Side-chain swaps in a minibinder against a nuclear transport factor 2 family protein

The target was a nuclear transport factor 2 family protein from Actinomycetes.

Target sequence: MLTCYHQAMLDKSPDDLADLYAVDAVHEFPFTSPGFPPRYEGREAVRAGYRAAWGASPAQMLEVRKIATYETDDPEVIIAEHVVVGTVAAKPTEFAVPGLLILHVRNGLITRVRDYMDGLGVVGARE

Starting binder sequence: MTILEQNVQTALDLIDELFDGGLSSGEVIRIKNLLKRILIRMFGDSVSPEALKAGMDAPDERVRRRMQ

Predicted starting complex, target first:
Amino acid sequence: MLTCYHQAMLDKSPDDLADLYAVDAVHEFPFTSPGFPPRYEGREAVRAGYRAAWGASPAQMLEVRKIATYETDDPEVIIAEHVVVGTVAAKPTEFAVPGLLILHVRNGLITRVRDYMDGLGVVGARE
Amino acid sequence: MTILEQNVQTALDLIDELFDGGLSSGEVIRIKNLLKRILIRMFGDSVSPEALKAGMDAPDERVRRRMQ
Repeated sequence: MLTCYHQAMLDKSPDDLADLYAVDAVHEFPFTSPGFPPRYEGREAVRAGYRAAWGASPAQMLEVRKIATYETDDPEVIIAEHVVVGTVAAKPTEFAVPGLLILHVRNGLITRVRDYMDGLGVVGARE
Repeated sequence: MTILEQNVQTALDLIDELFDGGLSSGEVIRIKNLLKRILIRMFGDSVSPEALKAGMDAPDERVRRRMQ
């Protein structure tokens, strides 16, 4: 699951990402930030939301580094720390943006994501 | 600063959930430090790093109880 998730991020592919989700899955953004809703409700909302965000992003993602995973008492939960490394054409210096994902997985599909990030992992570097 | 305070509280709520969900204090501290880095990047020059660290590093009664 996590490898496919990171590959969809790297490719900025909303279809590859959304296909990992159950039809009624929810993708949450617990941190409040300008330009992001609190959540996408449903696979098709995830597809449409990331199509808009990644389509507008000037970032080229070079690598999604797997930093750590954490286990809870719930076997359906995956907690993953990552760093997205990339560039933005207007700023040739590489960015490295940390993030934390909490995935809930059932029957091989994501049922819930809690995405603790600063928006750069979706739209690219701010600078 | 209400958005930043909300996000700090959101991070602390997750920390409490992770303790309750079976992560060790070392793992939770690592995630807490990661969340601080994310929030510093989110707010950039509009936040005092010292104020953020003070709010995130304030004594947490749940962490202290688990350490005992």

No measurements enter this account; all structures and outcomes were predicted.

Step 1. The binder variant with G26->D and D45->R was assessed against the starting design, and the predicted effect was beneficial. Neither position 26, in helix 2, nor position 45, in a loop, made lasting contact with the target before or after, so the contacts did not explain the gain. This variant became the baseline, the design on which further swaps were made.

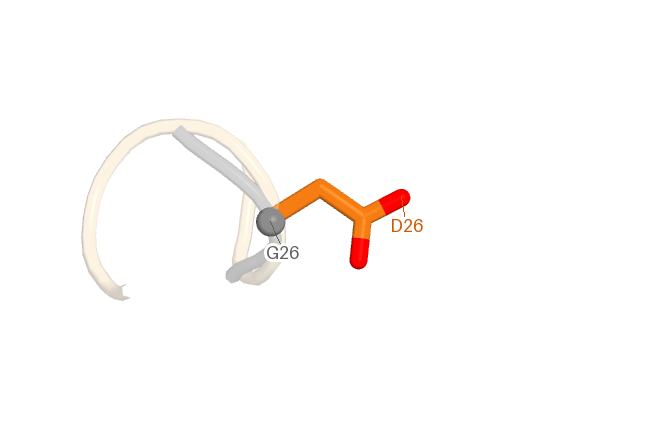
Binder swap G26->D, with the old side chain gray and the new one orange; target residues, blue in close-ups, are too distant to appear here. Throughout, dashed lines are the polar contacts of just the one model drawn; the text counts only contacts that most of the models share.

Step 2. With L14->G, R30->Q and I38->L swapped in, the binder ended up far weaker in prediction, and no reliable binding arrangement emerged. In the baseline, L14 of helix 1 had rested against target I102 and Y116, and I38 of helix 2 against target F31, P98, G99 and M117, while R30 only grazed the surface. Glycine removes a hydrophobic side chain and favors helices poorly, making it a plausible cause, although the swaps were not separated.

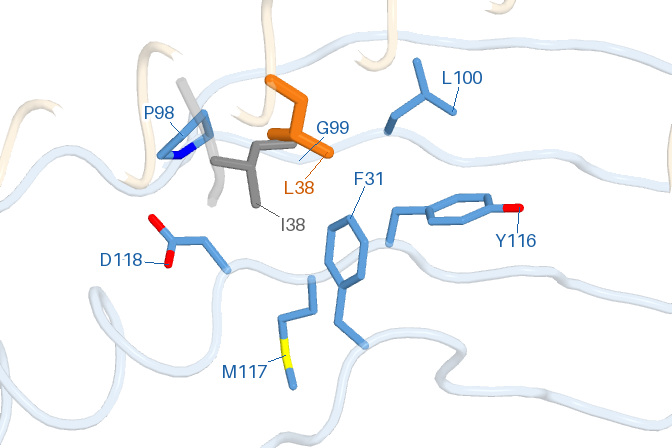
Binder swap I38->L among target F31, P98, G99, L100 and M117.

Step 3. The variant with L18->T, R30->L and R41->Q looked, by prediction, like a far worse binder than the baseline. It could not be placed on the target with confidence. L18 and R30 had made only glancing contacts, whereas R41 in helix 2 had lain against target V97 and formed a salt bridge with target D118. Losing that long, charged side chain may have contributed.

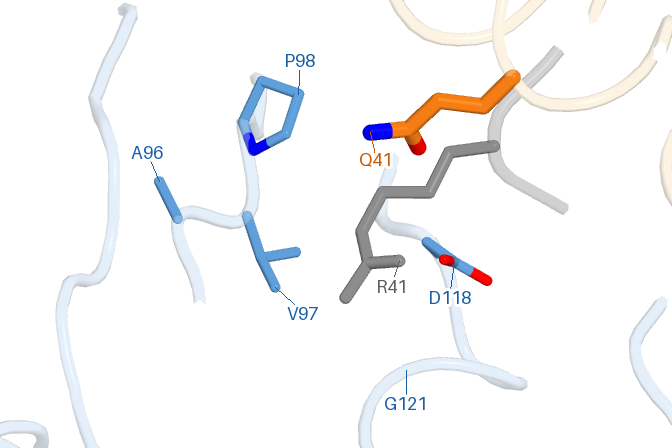
Binder swap R41->Q, overlaid on the baseline pose, near target V97, P98 and D118.

Step 4. Incorporating Q6->M and L39->A sharply reduced predicted affinity. Position 6 in helix 1 had little contact with the target in either form. A39 in helix 2 still met target F31, but alanine offers an aromatic ring much less surface than leucine. Helix 1 contacts also shifted: I3 left target T32, and N7 moved its hydrogen bond from the backbone of target T32 to that of target P30, suggesting a poorer fit along this loop.

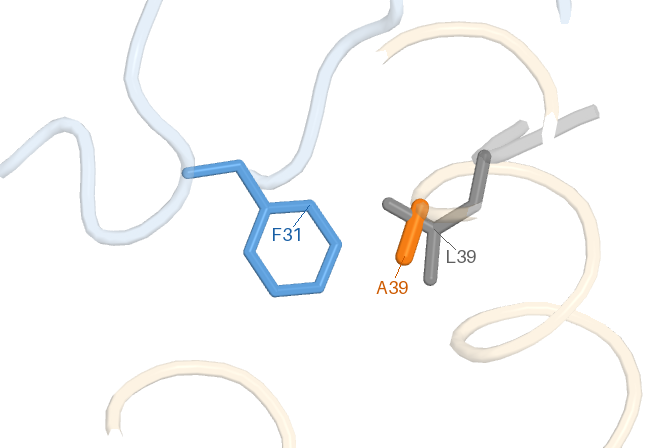
Binder swap L39->A beside target F31.

Step 5. L23->E with R30->I yielded a binder expected to grip the target far less firmly than the baseline, and its placement was uncertain. L23, in the loop between helices 1 and 2, had nestled against target Y70, T72 and I79. A carboxylate would probably be costly to bury in this largely nonpolar patch, though the swap at the lightly engaged R30 could also have mattered.

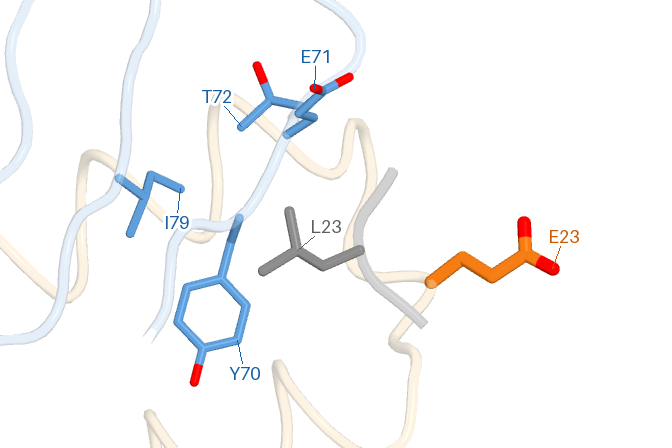
Binder swap L23->E, overlaid on the baseline pose, near target Y70, T72 and I79.

Step 6. The variant with G21->A and L39->F was assessed, and the computed verdict was strongly beneficial. At the end of helix 1, A21 kept the backbone hydrogen bond to target D73 and added packing against target T72. F39 met target F31, as leucine had. The added methyl group, alanine's preference for helices or the aromatic pairing could each have helped. Both swaps entered the baseline.

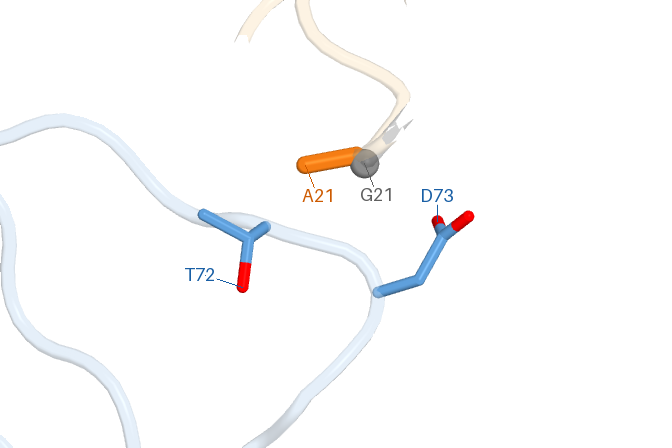
Binder swap G21->A beside target T72 and D73.

Step 7. Swapping in A11->Q and A21->S left a much weaker predicted binder. A11 in helix 1 had touched only target F31; glutamine also reached target P30 and hydrogen-bonded to target Y116. However, I3 lost target T32 and P34, and N7 lost target F31, suggesting that the larger residue displaced the start of the helix. S21 kept its backbone bond but no longer leaned on target T72.

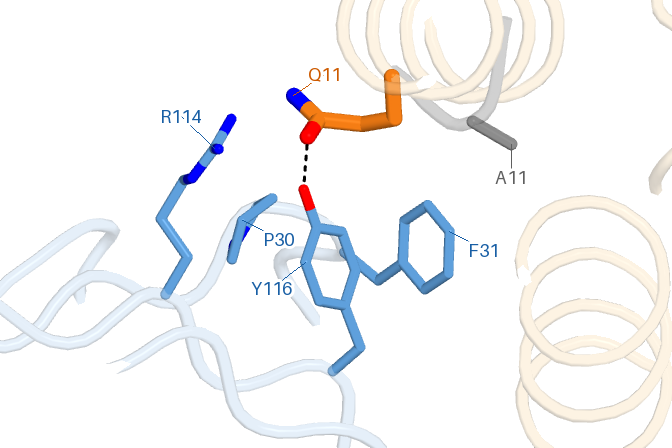
Binder swap A11->Q among target P30, F31, R114 and Y116.

Step 8. The variant with L34->A and I40->T looked neither better nor worse than the baseline in predicted binding, and was not retained. In helix 2, A34 stayed against target E81 but gave up target P98 and L100, while I31 gained target I79 and L100. This neighboring contact may have offset the smaller side chain. Position 40 remained off the interface.

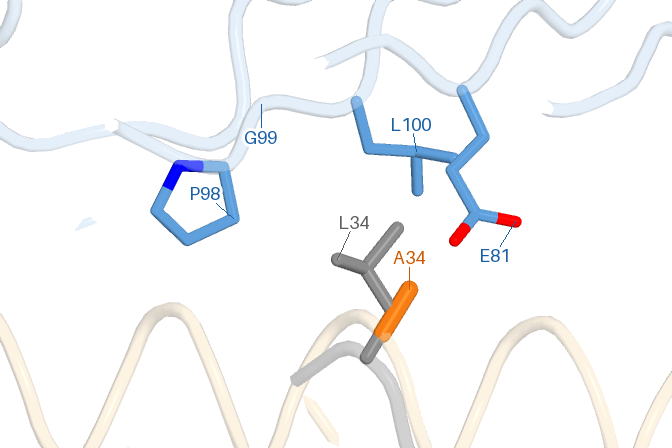
Binder swap L34->A near target E81, P98, G99 and L100.

Step 9. Incorporating A21->S and G44->R left predicted affinity about the same, and the baseline stood. S21 preserved both the packing against target T72 and the backbone bond to target D73. The loop residue R44 added a salt bridge to target E127 without net benefit. The apparent tolerance of serine here pointed to A11->Q as the likelier source of the loss in step 7.

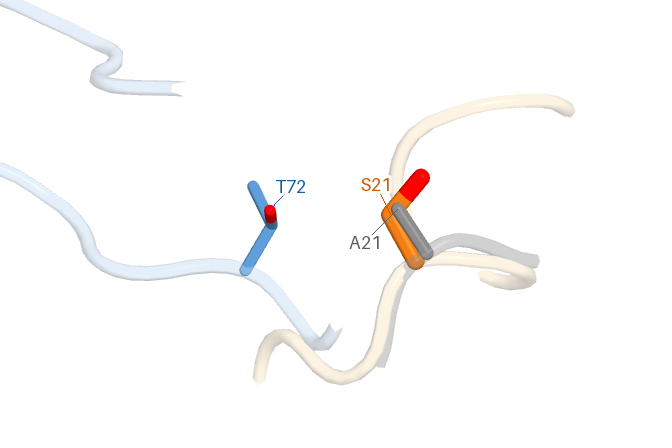
Binder swap A21->S beside target T72.

Step 10. R30->V with M42->H yielded a binder modelled to hold the target less firmly. In this baseline, R30 hydrogen-bonded to target Y70 and paired with the charge of target E81, neither of which a valine side chain can do. Farther along helix 2, H42 kept methionine's contact with target D118 but lost target F31. Either the missing polar bonds or the reduced hydrophobic cover could have explained the decline.

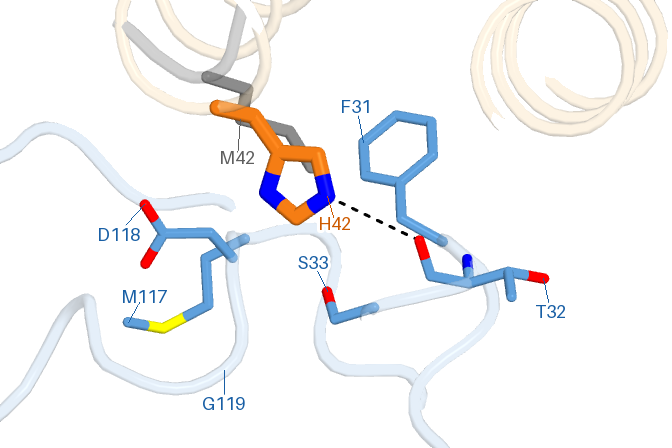
Binder swap M42->H near target F31, M117 and D118.

Step 11. The variant with E17->R and L35->M was assessed, and the predicted effect was inconsequential. In helix 1, the salt bridge from E17 to target R114 gave way to a positive charge close to target R112 and R114. Meanwhile, the flexible M35 in helix 2 extended its contacts from target F31 to target L100 and Y116. Repulsion and added packing may have cancelled, or both may have been minor. Neither swap was kept.

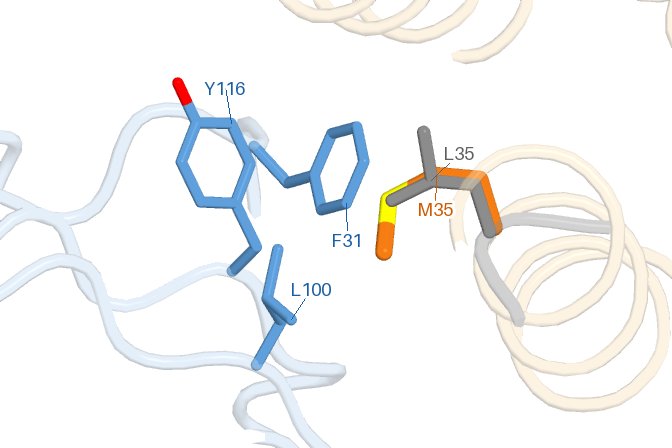
Binder swap L35->M among target F31, L100 and Y116.

Step 12. With S25->D, F39->L and G44->I swapped in, the binder ended up weaker in prediction. Positions 25 and 44 had no persistent target contact in either form. L39 still touched target F31, and N7 lost its packing against target T32. Removal of the aromatic ring was one possible cause, but the contacts did not distinguish it from indirect effects of the other swaps.

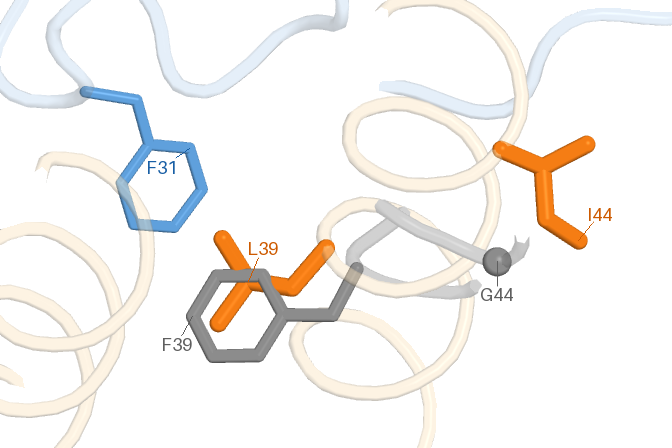
Binder swaps F39->L and G44->I, with target F31.

Step 13. The variant with L4->F, L34->A and F39->L looked like a better predicted binder, and became the baseline. F4 in helix 1 made no stable target contact, and L39 remained against target F31. As in step 8, alanine at 34 came with I31 reaching target I79 and L100, L14 regaining target I102, and R30 losing its polar bonds. A smaller residue may have let its neighbors settle against the target's strands, but step 8 had shown no gain, so no single swap could be credited. Phenylalanine at 39 was evidently dispensable here.

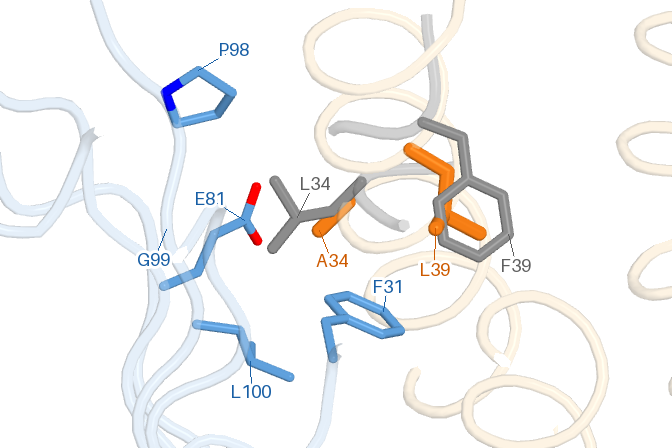
Binder swaps L34->A and F39->L, with target F31, E81, P98 and L100.

Step 14. Incorporating R41->K and E61->K greatly reduced computed affinity. K41 kept the positive charge but lay against target P98 instead of target V97, while L23 lost target T72 and L35 lost target L100. Arginine's broad, flat end group may have suited this site better than lysine's amine. Position 61 in helix 3 was off the interface, although its charge reversal could have acted indirectly.

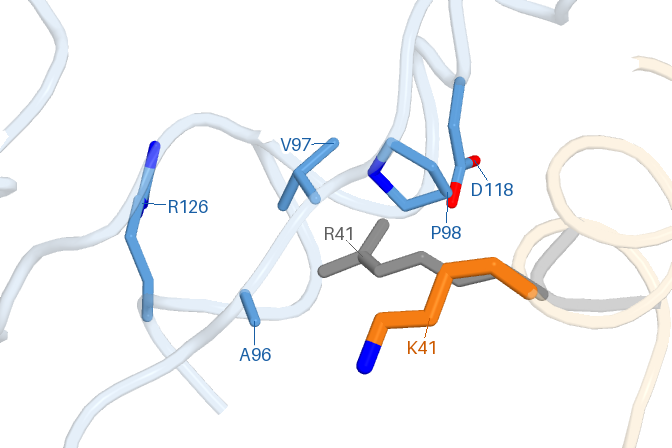
Binder swap R41->K near target V97, P98, D118 and R126.

Step 15. R30->M, I31->T and M42->G together yielded a binder predicted to grip less firmly than the baseline. M30 only brushed target Y70, the smaller and more polar T31 lost target Y70 and I79, and G42 lost target F31. R41 gained a salt bridge to target D118 and a hydrogen bond to the backbone of target G121, but these apparently did not make up for the lost packing.

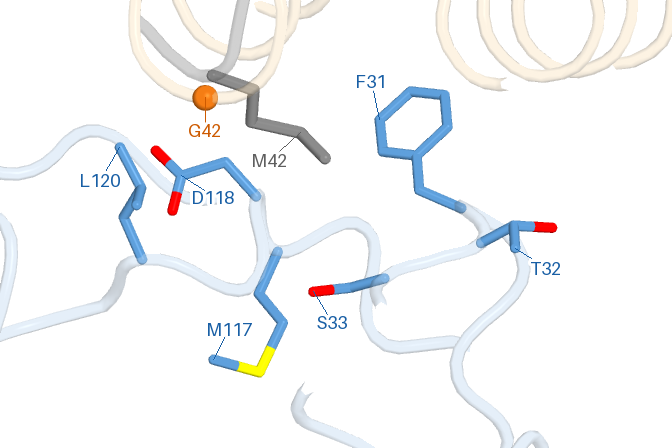
Binder swap M42->G near target F31, D118 and L120.

Step 16. The variant with L14->F and R41->Y was assessed, and the computed verdict was neutral, leaving the baseline in place. F14 kept target I102 and Y116 and added target L100. Y41 kept target V97 and spread onto target P98, D118 and R126. Packing lost by I3, N7 and L23 may have balanced these additions.

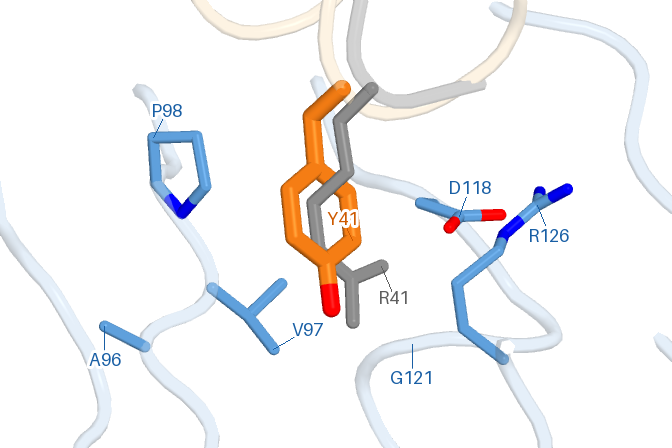
Binder swap R41->Y among target V97, P98, D118 and R126.

The best design was that of step 13, which had a confidently modelled interface and was predicted to bind far better than the start. It carried L4->F, G21->A, G26->D, L34->A and D45->R, with position 39 back at leucine.

Final binder sequence: MTIFEQNVQTALDLIDELFDAGLSSDEVIRIKNALKRILIRMFGRSVSPEALKAGMDAPDERVRRRMQ

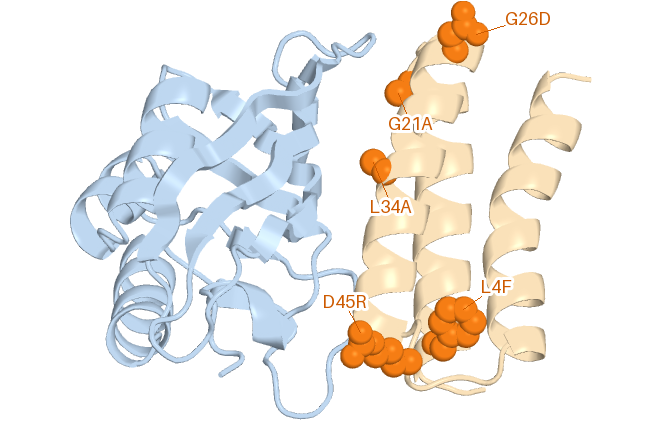
The final complex, with the target pale blue, the binder pale orange and side chains that differ from the start as orange spheres.

Overall, the predictions favored hydrophobic cover of target F31 by binder A11, L35, I38, L39 and M42, with I3 and N7 holding the same target loop. Across the target's strands, they favored nonpolar side chains at binder positions 14, 23 and 31. Position 11 appeared to need a small residue, and alanine or serine suited position 21, whose backbone bonded to target D73. Leucine or phenylalanine was accommodated at 14 and 39, alanine or leucine at 34, and arginine or tyrosine at 41, against target V97. Binder E17 and R37 supplied salt bridges to target R114 and E81, respectively, although the former seemed dispensable and the latter was never varied.

The predictions disfavored variants with glycine at binder position 14 or 42, histidine at 42, alanine at 39, glutamine at 11, glutamate at 23, threonine at 31, or lysine or glutamine at 41. Every variant that replaced R30 also fared worse. Because swaps always came in groups, these preferences remained inferences. On balance, the predictions favored preserving the existing nonpolar fit over adding polar contacts at its expense.